Mutating a nanobody against ribosomal RNA large subunit methyltransferase E

The target is ribosomal RNA large subunit methyltransferase E from Lawsonia intracellularis.

Target sequence: MKPYRDYYFLKAKHEKYPARSIYKLKEIDNRFCLFQKGMSVLDLGASPGSWSLGAAEKVGKTGRVVSCDIQTITIPLPSNVSFFQEDIFHRSDSFNNILIKEGPFHVIMSDMAPQTTGVKITDHSRSLELCLEALAIAKCYLLQQGSFIVKIFMGADTIELVKEMRQHFERVTSFKPCSSRTKSKEIFYVGLGFKRFTTS

Starting nanobody, numbered sequentially along the chain: QVQLVESGGGLVQAGGSLRLSCAASGSILRYYPVGWYRQAPGKQRELVAAIIPGIEIKYADSVKGRFTLSRDNAKNTVYLQMNSLKPEDTAVYYCNVEYRTSYWGQGTQVTVSS

Modelled complex:
């Protein structure tokens, strides 16, 4: 079968984005109004860079995007995007200092997914671990009233993720973008109105 | 799994001092928000003091100037020095770490007699 090429893949190529995932972010932003001019954004799992580019356009030159991924970004990035090749589970001291210096952030977003598919139980556990590690970063570096977006695969322990998010956000909701492939197992959870301190 | 162990509670007369300790396994207290909460009978649990590493130390208004939060990274321990204690400080004090989930100790009783 010839490799599938869809409308969003072709649109991304025409509009000079490295991946179609940008349209997922555009849908989320349209629904929840995440980005405003001047905001600071943290992009976890940023490679190949579409979400960082999209956020950078929205926050403008008075805003800033800090991006990280274990894989590098090969495209040119705007001056308001700073990329760091980092593992969020084992961050360098220099990257932690960047998070302190550039934070707190108005939006923390993660489009991370496990790359390993050899062991199904391991892949599900890794999907949840990525989300919970991103949330731990948000608990430290997200601005009060800030927004958090995380991708998780349906069938992972989404109940645990949602339970933890509800302790720290005024509103937690799921969102499935129209630009996601119909058979995709991905879903996004959006936390709005961050509360750094909780009672439980 | 993170386990938190509080110690240092007890009975003290008004005006006295106590030092609470919270020890954790590993180095989690170095990198993630750590705090002390308290719960008096019939009241909701409230924040007393918290440290967000590299960003800020926050105190509840009712304890500012009397309580000091500090940490010893070598011992993986956070301390709450409580001075000039008042009867209204009587509560169970809980250590909290905000990592992947919210981790709580079992609590240590502080009783301040008039």
């Amino acid at each position: 079968m010839k490799p599938y090429r869809d409308y969003y893949f072709l649109k991304a190529k025409h509009e000079k984005y490295p991946a179609r995932s940008i349209y997922k972010l555009k849908e989320i932003d349209n629904r929840f109004c995440l980005f405003q001019k001047g905001m600071s954004v943290l992009d976890l799992g940023a490679s190949p860079g579409s979400w960082s580019l999209g956020a950078a356009e929205k926050v403008g030159k008075t805003g800033r995007v800090v991006s990280c991924d274990i894989q590098t970004i090969t495209i040119p990035l705007p001056s308001n995007v700073s990329f760091f090749q980092e593992d969020i589970f084992h961050r360098s001291d220099s990257f932690n200092n960047i998070l302190i210096k550039e934070g707190p952030f108005h939006v923390i977003m993660s489009d991370m997914a496990p790359q390993t598919t050899g062991v199904k139980i391991t892949d599900h556990s890794r999907s949840l671990e990525l989300c919970l590690e991103a949330l731990a970063i948000a608990k430290c570096y997200l601005l009060q009233q800030g927004s958090f977006i995380v991708k998780i695969f349906m069938g992972a322990d989404t109940i645990e993720l949602v339970k933890e998010m509800r302790q720290h956000f005024e509103r937690v909701t799921s969102f499935k973008p129209c630009s996601s492939r119909t058979k995709s197992k991905e879903i996004f959870y959006v936390g709005l109105g961050f509360k750094r301190f909780t009672t439980s | 799994q993170v386990q938190l162990v509080e110690s240092g509670g007890g009975l003290v007369q008004a005006g006295g001092s106590l030092r609470l300790s919270c020890a954790a396994s590993g180095s989690i207290l170095r990198y993630y928000p750590v705090g002390w909460y308290r719960q008096a009978p019939g009241k909701q649990r409230e924040l007393v003091a918290a440290i967000i590493p590299g960003i800020e130390i926050k105190y509840a208004d009712s304890v500012k100037g009397r309580f000091t939060l500090s940490r010893d990274n070598a011992k993986n321990t956070v301390y709450l020095q409580m001075n000039s204690l008042k009867p209204e400080d009587t509560a169970v004090y809980y250590c909290n770490v905000e990592y992947r989930t919210s981790y709580w100790g079992q609590g240590t009783q502080v009783t301040v007699s008039s």

All structures and outcomes here are computed predictions, with no binding measured.

The first candidate, P53->N in CDR2, ranks about level with the starting nanobody. Proline only grazes target I100, and asparagine adds equally faint contacts with target C140, Y141 and R196. Nearby, binder I55 settles against target I100 while binder I52 leaves target C140, changes that may cancel out. Proline stays.

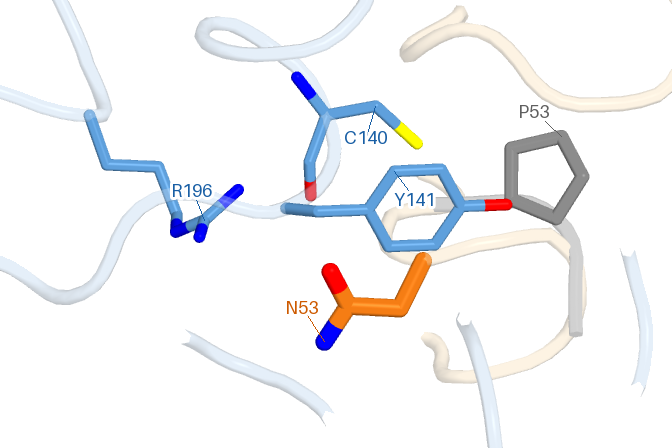
P53->N near target C140, Y141 and R196, with the old binder laid onto the new pose, the old side chain gray, the new one orange and target residues blue. Each close-up shows one of several predicted models, with close polar atoms joined by dashes; a bond that most other predictions lack is treated as absent in the text.

K58->E, also in CDR2, is predicted to bind worse. Lysine lies against the ring of target F197, which glutamate hardly reaches here. Lysine's longer hydrocarbon stem may better support the packing around that ring, though the reversed charge could also matter.

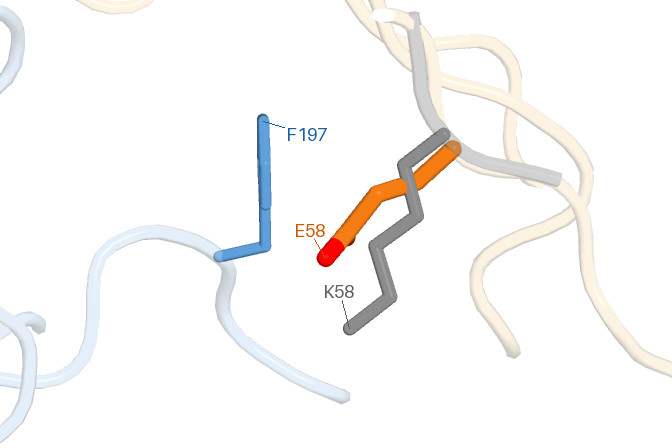
K58->E beside target F197.

In CDR1, Y32->W is computed to be strongly unfavorable. Tyrosine hydrogen-bonds to target E133 and rests on target A136. The mutant has no reliable pose, so we can only infer that tryptophan, bulkier and lacking the hydroxyl, fits this spot poorly.

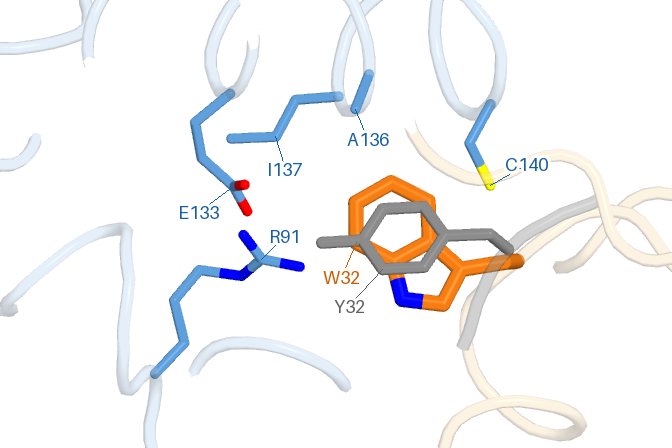
Y32->W among target R91, E133, A136, I137 and C140.

The CDR3 mutation S102->L ranks far lower than the starting design. Serine hydrogen-bonds to target Q167 and makes a backbone hydrogen bond with target E164. The leucine variant cannot be placed with confidence, but a larger, nonpolar side chain plausibly suits these polar partners badly.

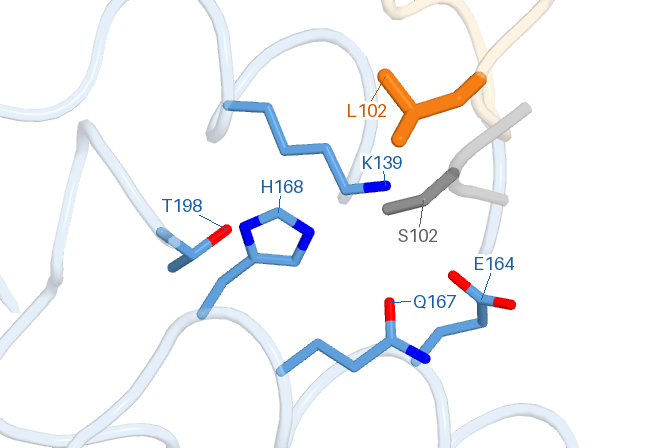
S102->L with target K139, E164, Q167, H168 and T198.

The combination Y32->M + Y99->R + S102->A is predicted to bind worse. Binder M32 touches target C140 in place of tyrosine's contacts, and binder A102 loses serine's hydrogen bonds. In CDR3, Y99 hydrogen-bonds to target E133 and lies against it and target A136. Arginine forms a salt bridge with that glutamate but also brings its positive charge close to target R91, a reminder to check all the neighbors of a new charge. No single mutation can be blamed, and the starting nanobody remains the best design so far.

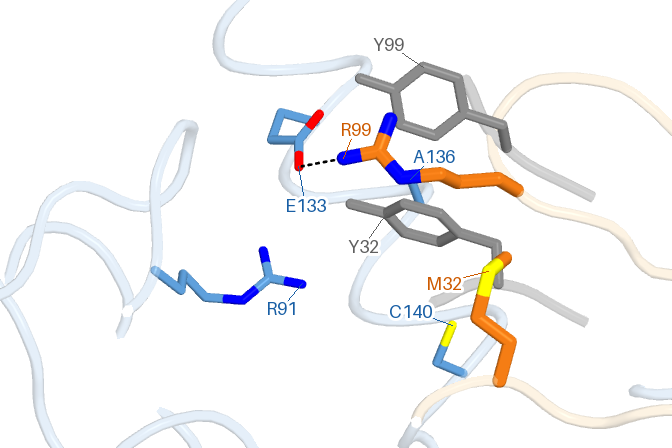
Y99->R and Y32->M with target R91, E133, A136 and C140.

P33->Y in CDR1 ranks higher and is carried forward. Proline sits against target C140, whereas tyrosine reaches target F197, pairing two aromatic rings. Binder Y32 now covers target C140, framework Y37 hydrogen-bonds to target T198, and binder E56 forms a salt bridge with target R196. These additions appear to outweigh the lost contact between framework L47 and target F197.

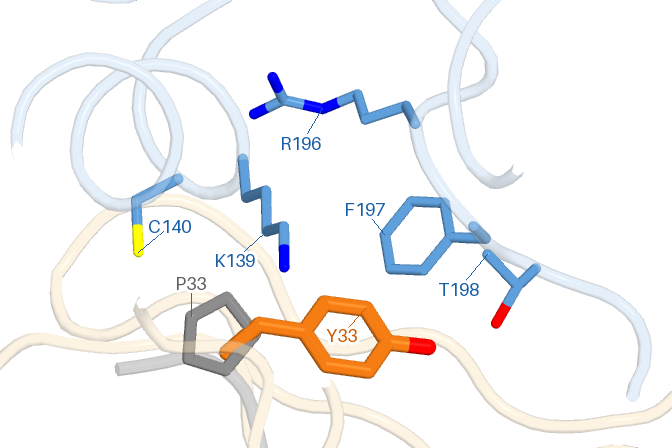
P33->Y with target K139, C140, R196, F197 and T198.

Adding T101->Y in CDR3 is computed to be favorable. Threonine contacts only target E164. Tyrosine keeps that contact, extends to target L132 and E160, and hydrogen-bonds to the latter. A ring with a polar tip seems well matched to this mix of nonpolar and acidic residues. The best design so far now carries P33->Y + T101->Y.

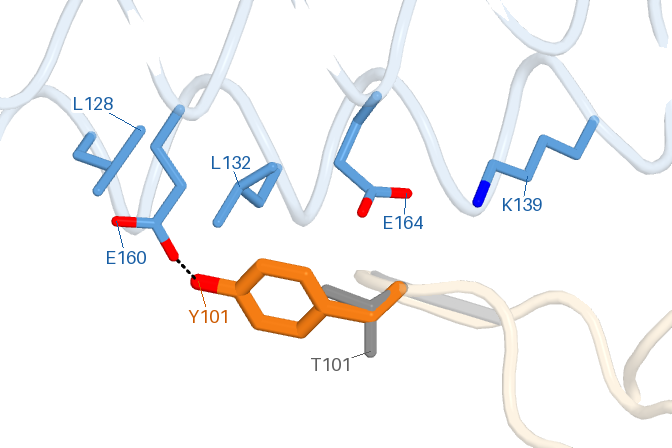
T101->Y with target L128, L132, K139, E160 and E164.

The next candidate, Y31->L + V34->T + K58->E, ranks lower than that double mutant and is dropped. In CDR1, Y31 hydrogen-bonds to target D93 and leans on target N96, while leucine only skims the surface. Binder position 34 has no stable target contact with either side chain. Binder E58 does reach target F197 this time, but binder I52 loses that ring, and binder I55 leaves target I100 and Y141. Weaker CDR2 packing is a possible cause.

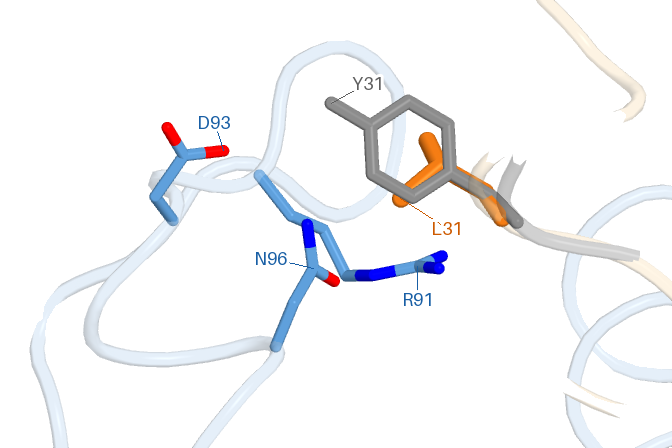
Y31->L near target R91, D93 and N96.

With A50->F + P53->S + Y99->N, the nanobody is predicted to bind much worse. Binder A50 already touches target F197, so phenylalanine may crowd it, and asparagine may be too short to replace binder Y99 across target E133 and A136. Binder P53 has little contact to lose. Without a trustworthy pose, these explanations remain guesses.

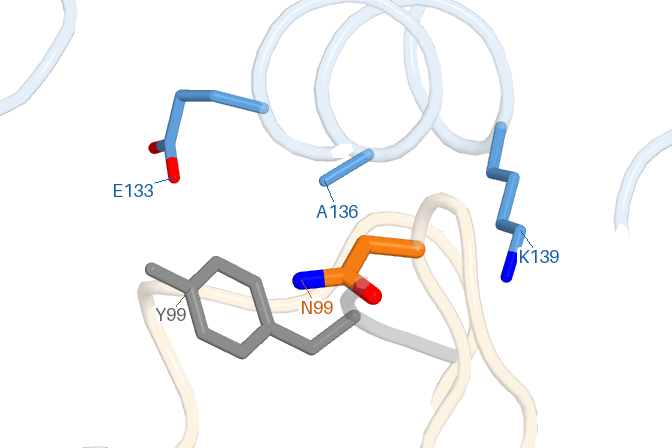
Y99->N with target E133, A136 and K139, the variant laid onto the earlier design's pose.

Y33->A is computed to be unfavorable. Alanine gives up tyrosine's contact with target F197 and scarcely meets target C140. The loss spreads: binder Y32 leaves target C140, binder Y37 loses its hydrogen bond to target T198, and binder I55 leaves target I100. Although binder P53 gains contact with target C140, a methyl group seems too small to support this part of the interface.

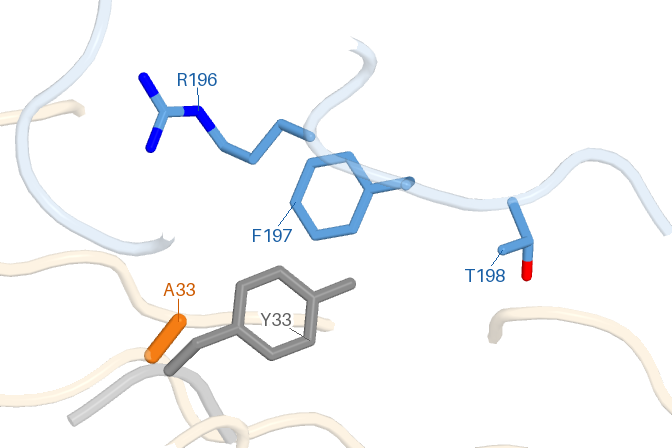
Y33->A near target R196, F197 and T198.

Y32->W + E98->D + S102->Y ranks far lower than the best design so far. Tryptophan retains contact with target A136 and C140 and adds target R91 and I137. In CDR3, aspartate preserves glutamate's salt bridge to target K139 and hydrogen bond to target H168. Binder Y102 trades serine's hydrogen bond to target Q167 for bonds to target H168 and T198, while binder Y37 loses its own to that threonine. These contacts do not explain so large a drop, though enlarging binder position 32 or 102 alone is also strongly unfavorable in the predictions.

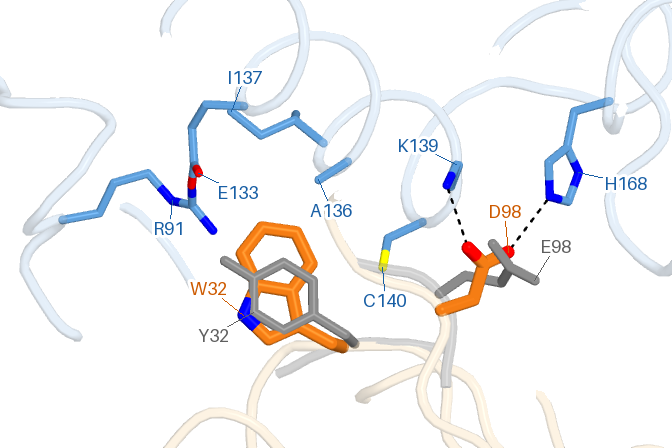
Y32->W and E98->D with target R91, E133, A136, I137, K139, C140 and H168.

Tried again on the double mutant, P53->N is computed to be highly unfavorable. Both side chains merely brush target I100, so the contacts offer no explanation. A mutation that is neutral in one background need not be neutral in another.

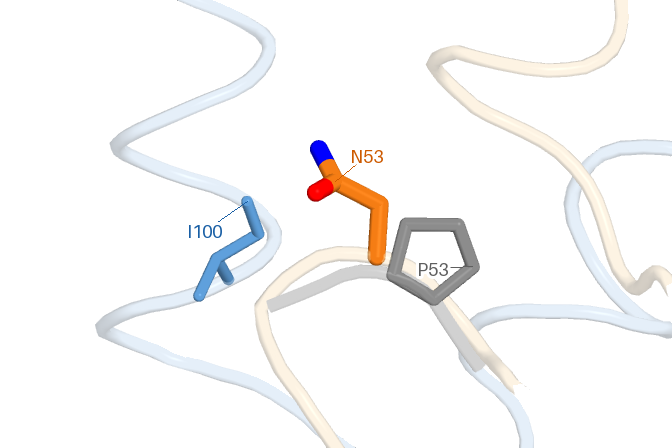
P53->N beside target I100.

Y31->L + Y33->P + V34->T is predicted to bind better and becomes the best design so far. Leucine again gives up the hydrogen bond to target D93, and binder T34 makes no lasting contact. The restored proline sits against target K139 and C140 instead of F197. Binder S102 gains a hydrogen bond to target E164, while binder E98 loses some packing on target K139 and comes near the like charge of target E164. These mixed changes do not single out a cause. Since Y31->L + V34->T ranks lower when joined by K58->E, that charge reversal may account for the earlier loss.

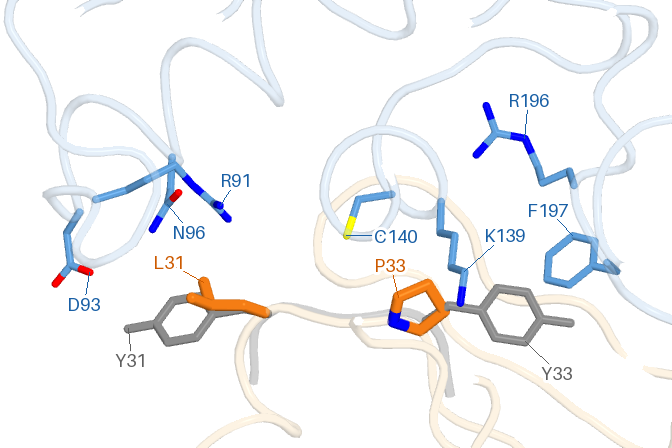
Y31->L and Y33->P with target R91, D93, N96, K139, C140, R196 and F197.

G54->E in CDR2 leaves the ranking essentially unchanged and is not kept. Glutamate lies against target I100, which glycine only grazes. That gain may be offset by three lost contacts: binder L47 with target F197, binder I55 with target I100, and binder Y101 with target E160.

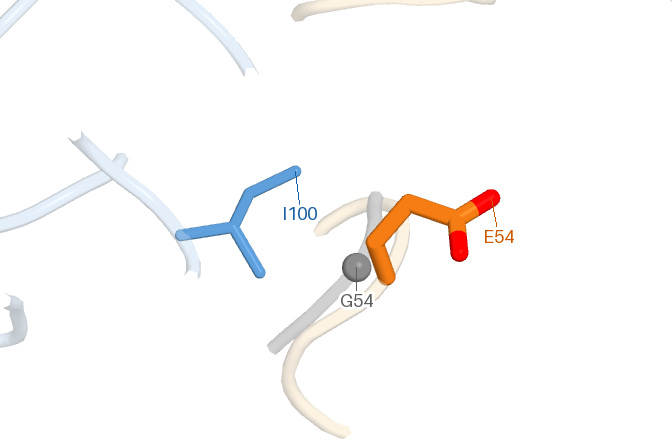
G54->E beside target I100.

At the same position, G54->M ranks lower. Methionine also reaches target I100, but binder S102 loses a hydrogen bond to target E164. The local contacts do not explain the decline, and neither replacement suggests a benefit from filling this space.

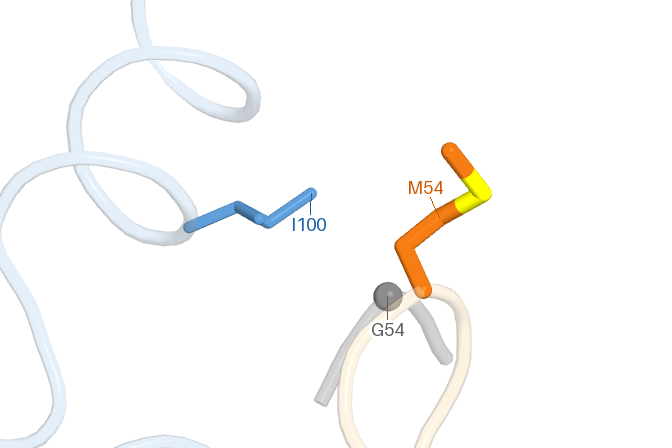
G54->M beside target I100.

The best design overall carries Y31->L + V34->T + T101->Y, with its original P33 restored. It ranks far higher than the starting nanobody, and its interface is predicted with confidence.

Final nanobody: QVQLVESGGGLVQAGGSLRLSCAASGSILRLYPTGWYRQAPGKQRELVAAIIPGIEIKYADSVKGRFTLSRDNAKNTVYLQMNSLKPEDTAVYYCNVEYRYSYWGQGTQVTVSS

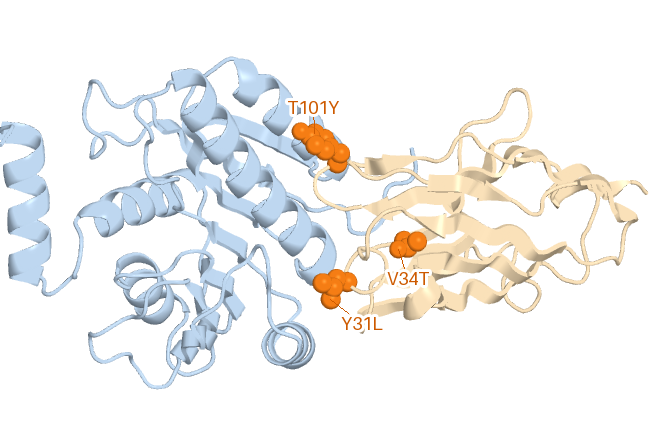
The final complex, with the target pale blue, the binder pale orange and the mutated side chains L31, T34 and Y101 as orange spheres.

Against this target, the predictions favor a CDR3 that combines aromatic packing with matched charges. Binder Y99 and R100 engage target E133, with the arginine also pairing with target E129, while binder E98 meets target K139 and H168. Tyrosine at binder position 101, the only retained mutation tested alone, spans target L132, E160 and E164. Binder position 102 does best with small, polar serine, which hydrogen-bonds to target E164, Q167 and H168.

Elsewhere, the predictions favor close nonpolar packing edged by polar bonds. Binder Y32 and P33 cover target A136, K139 and C140. Binder L47, A50, I52 and K58 surround target F197, and binder I55 rests on target I100 and Y141. Salt bridges join binder R30 to target D93 and binder E56 to target R196, and binder Y37 hydrogen-bonds to the backbone of target T198. Binder L31 and T34 are supported only as a group with P33.

On the binder, the predictions argue against extra bulk at 32 or 102, alanine at 33 and glutamate at 58, and they give no reason to replace P53 or G54.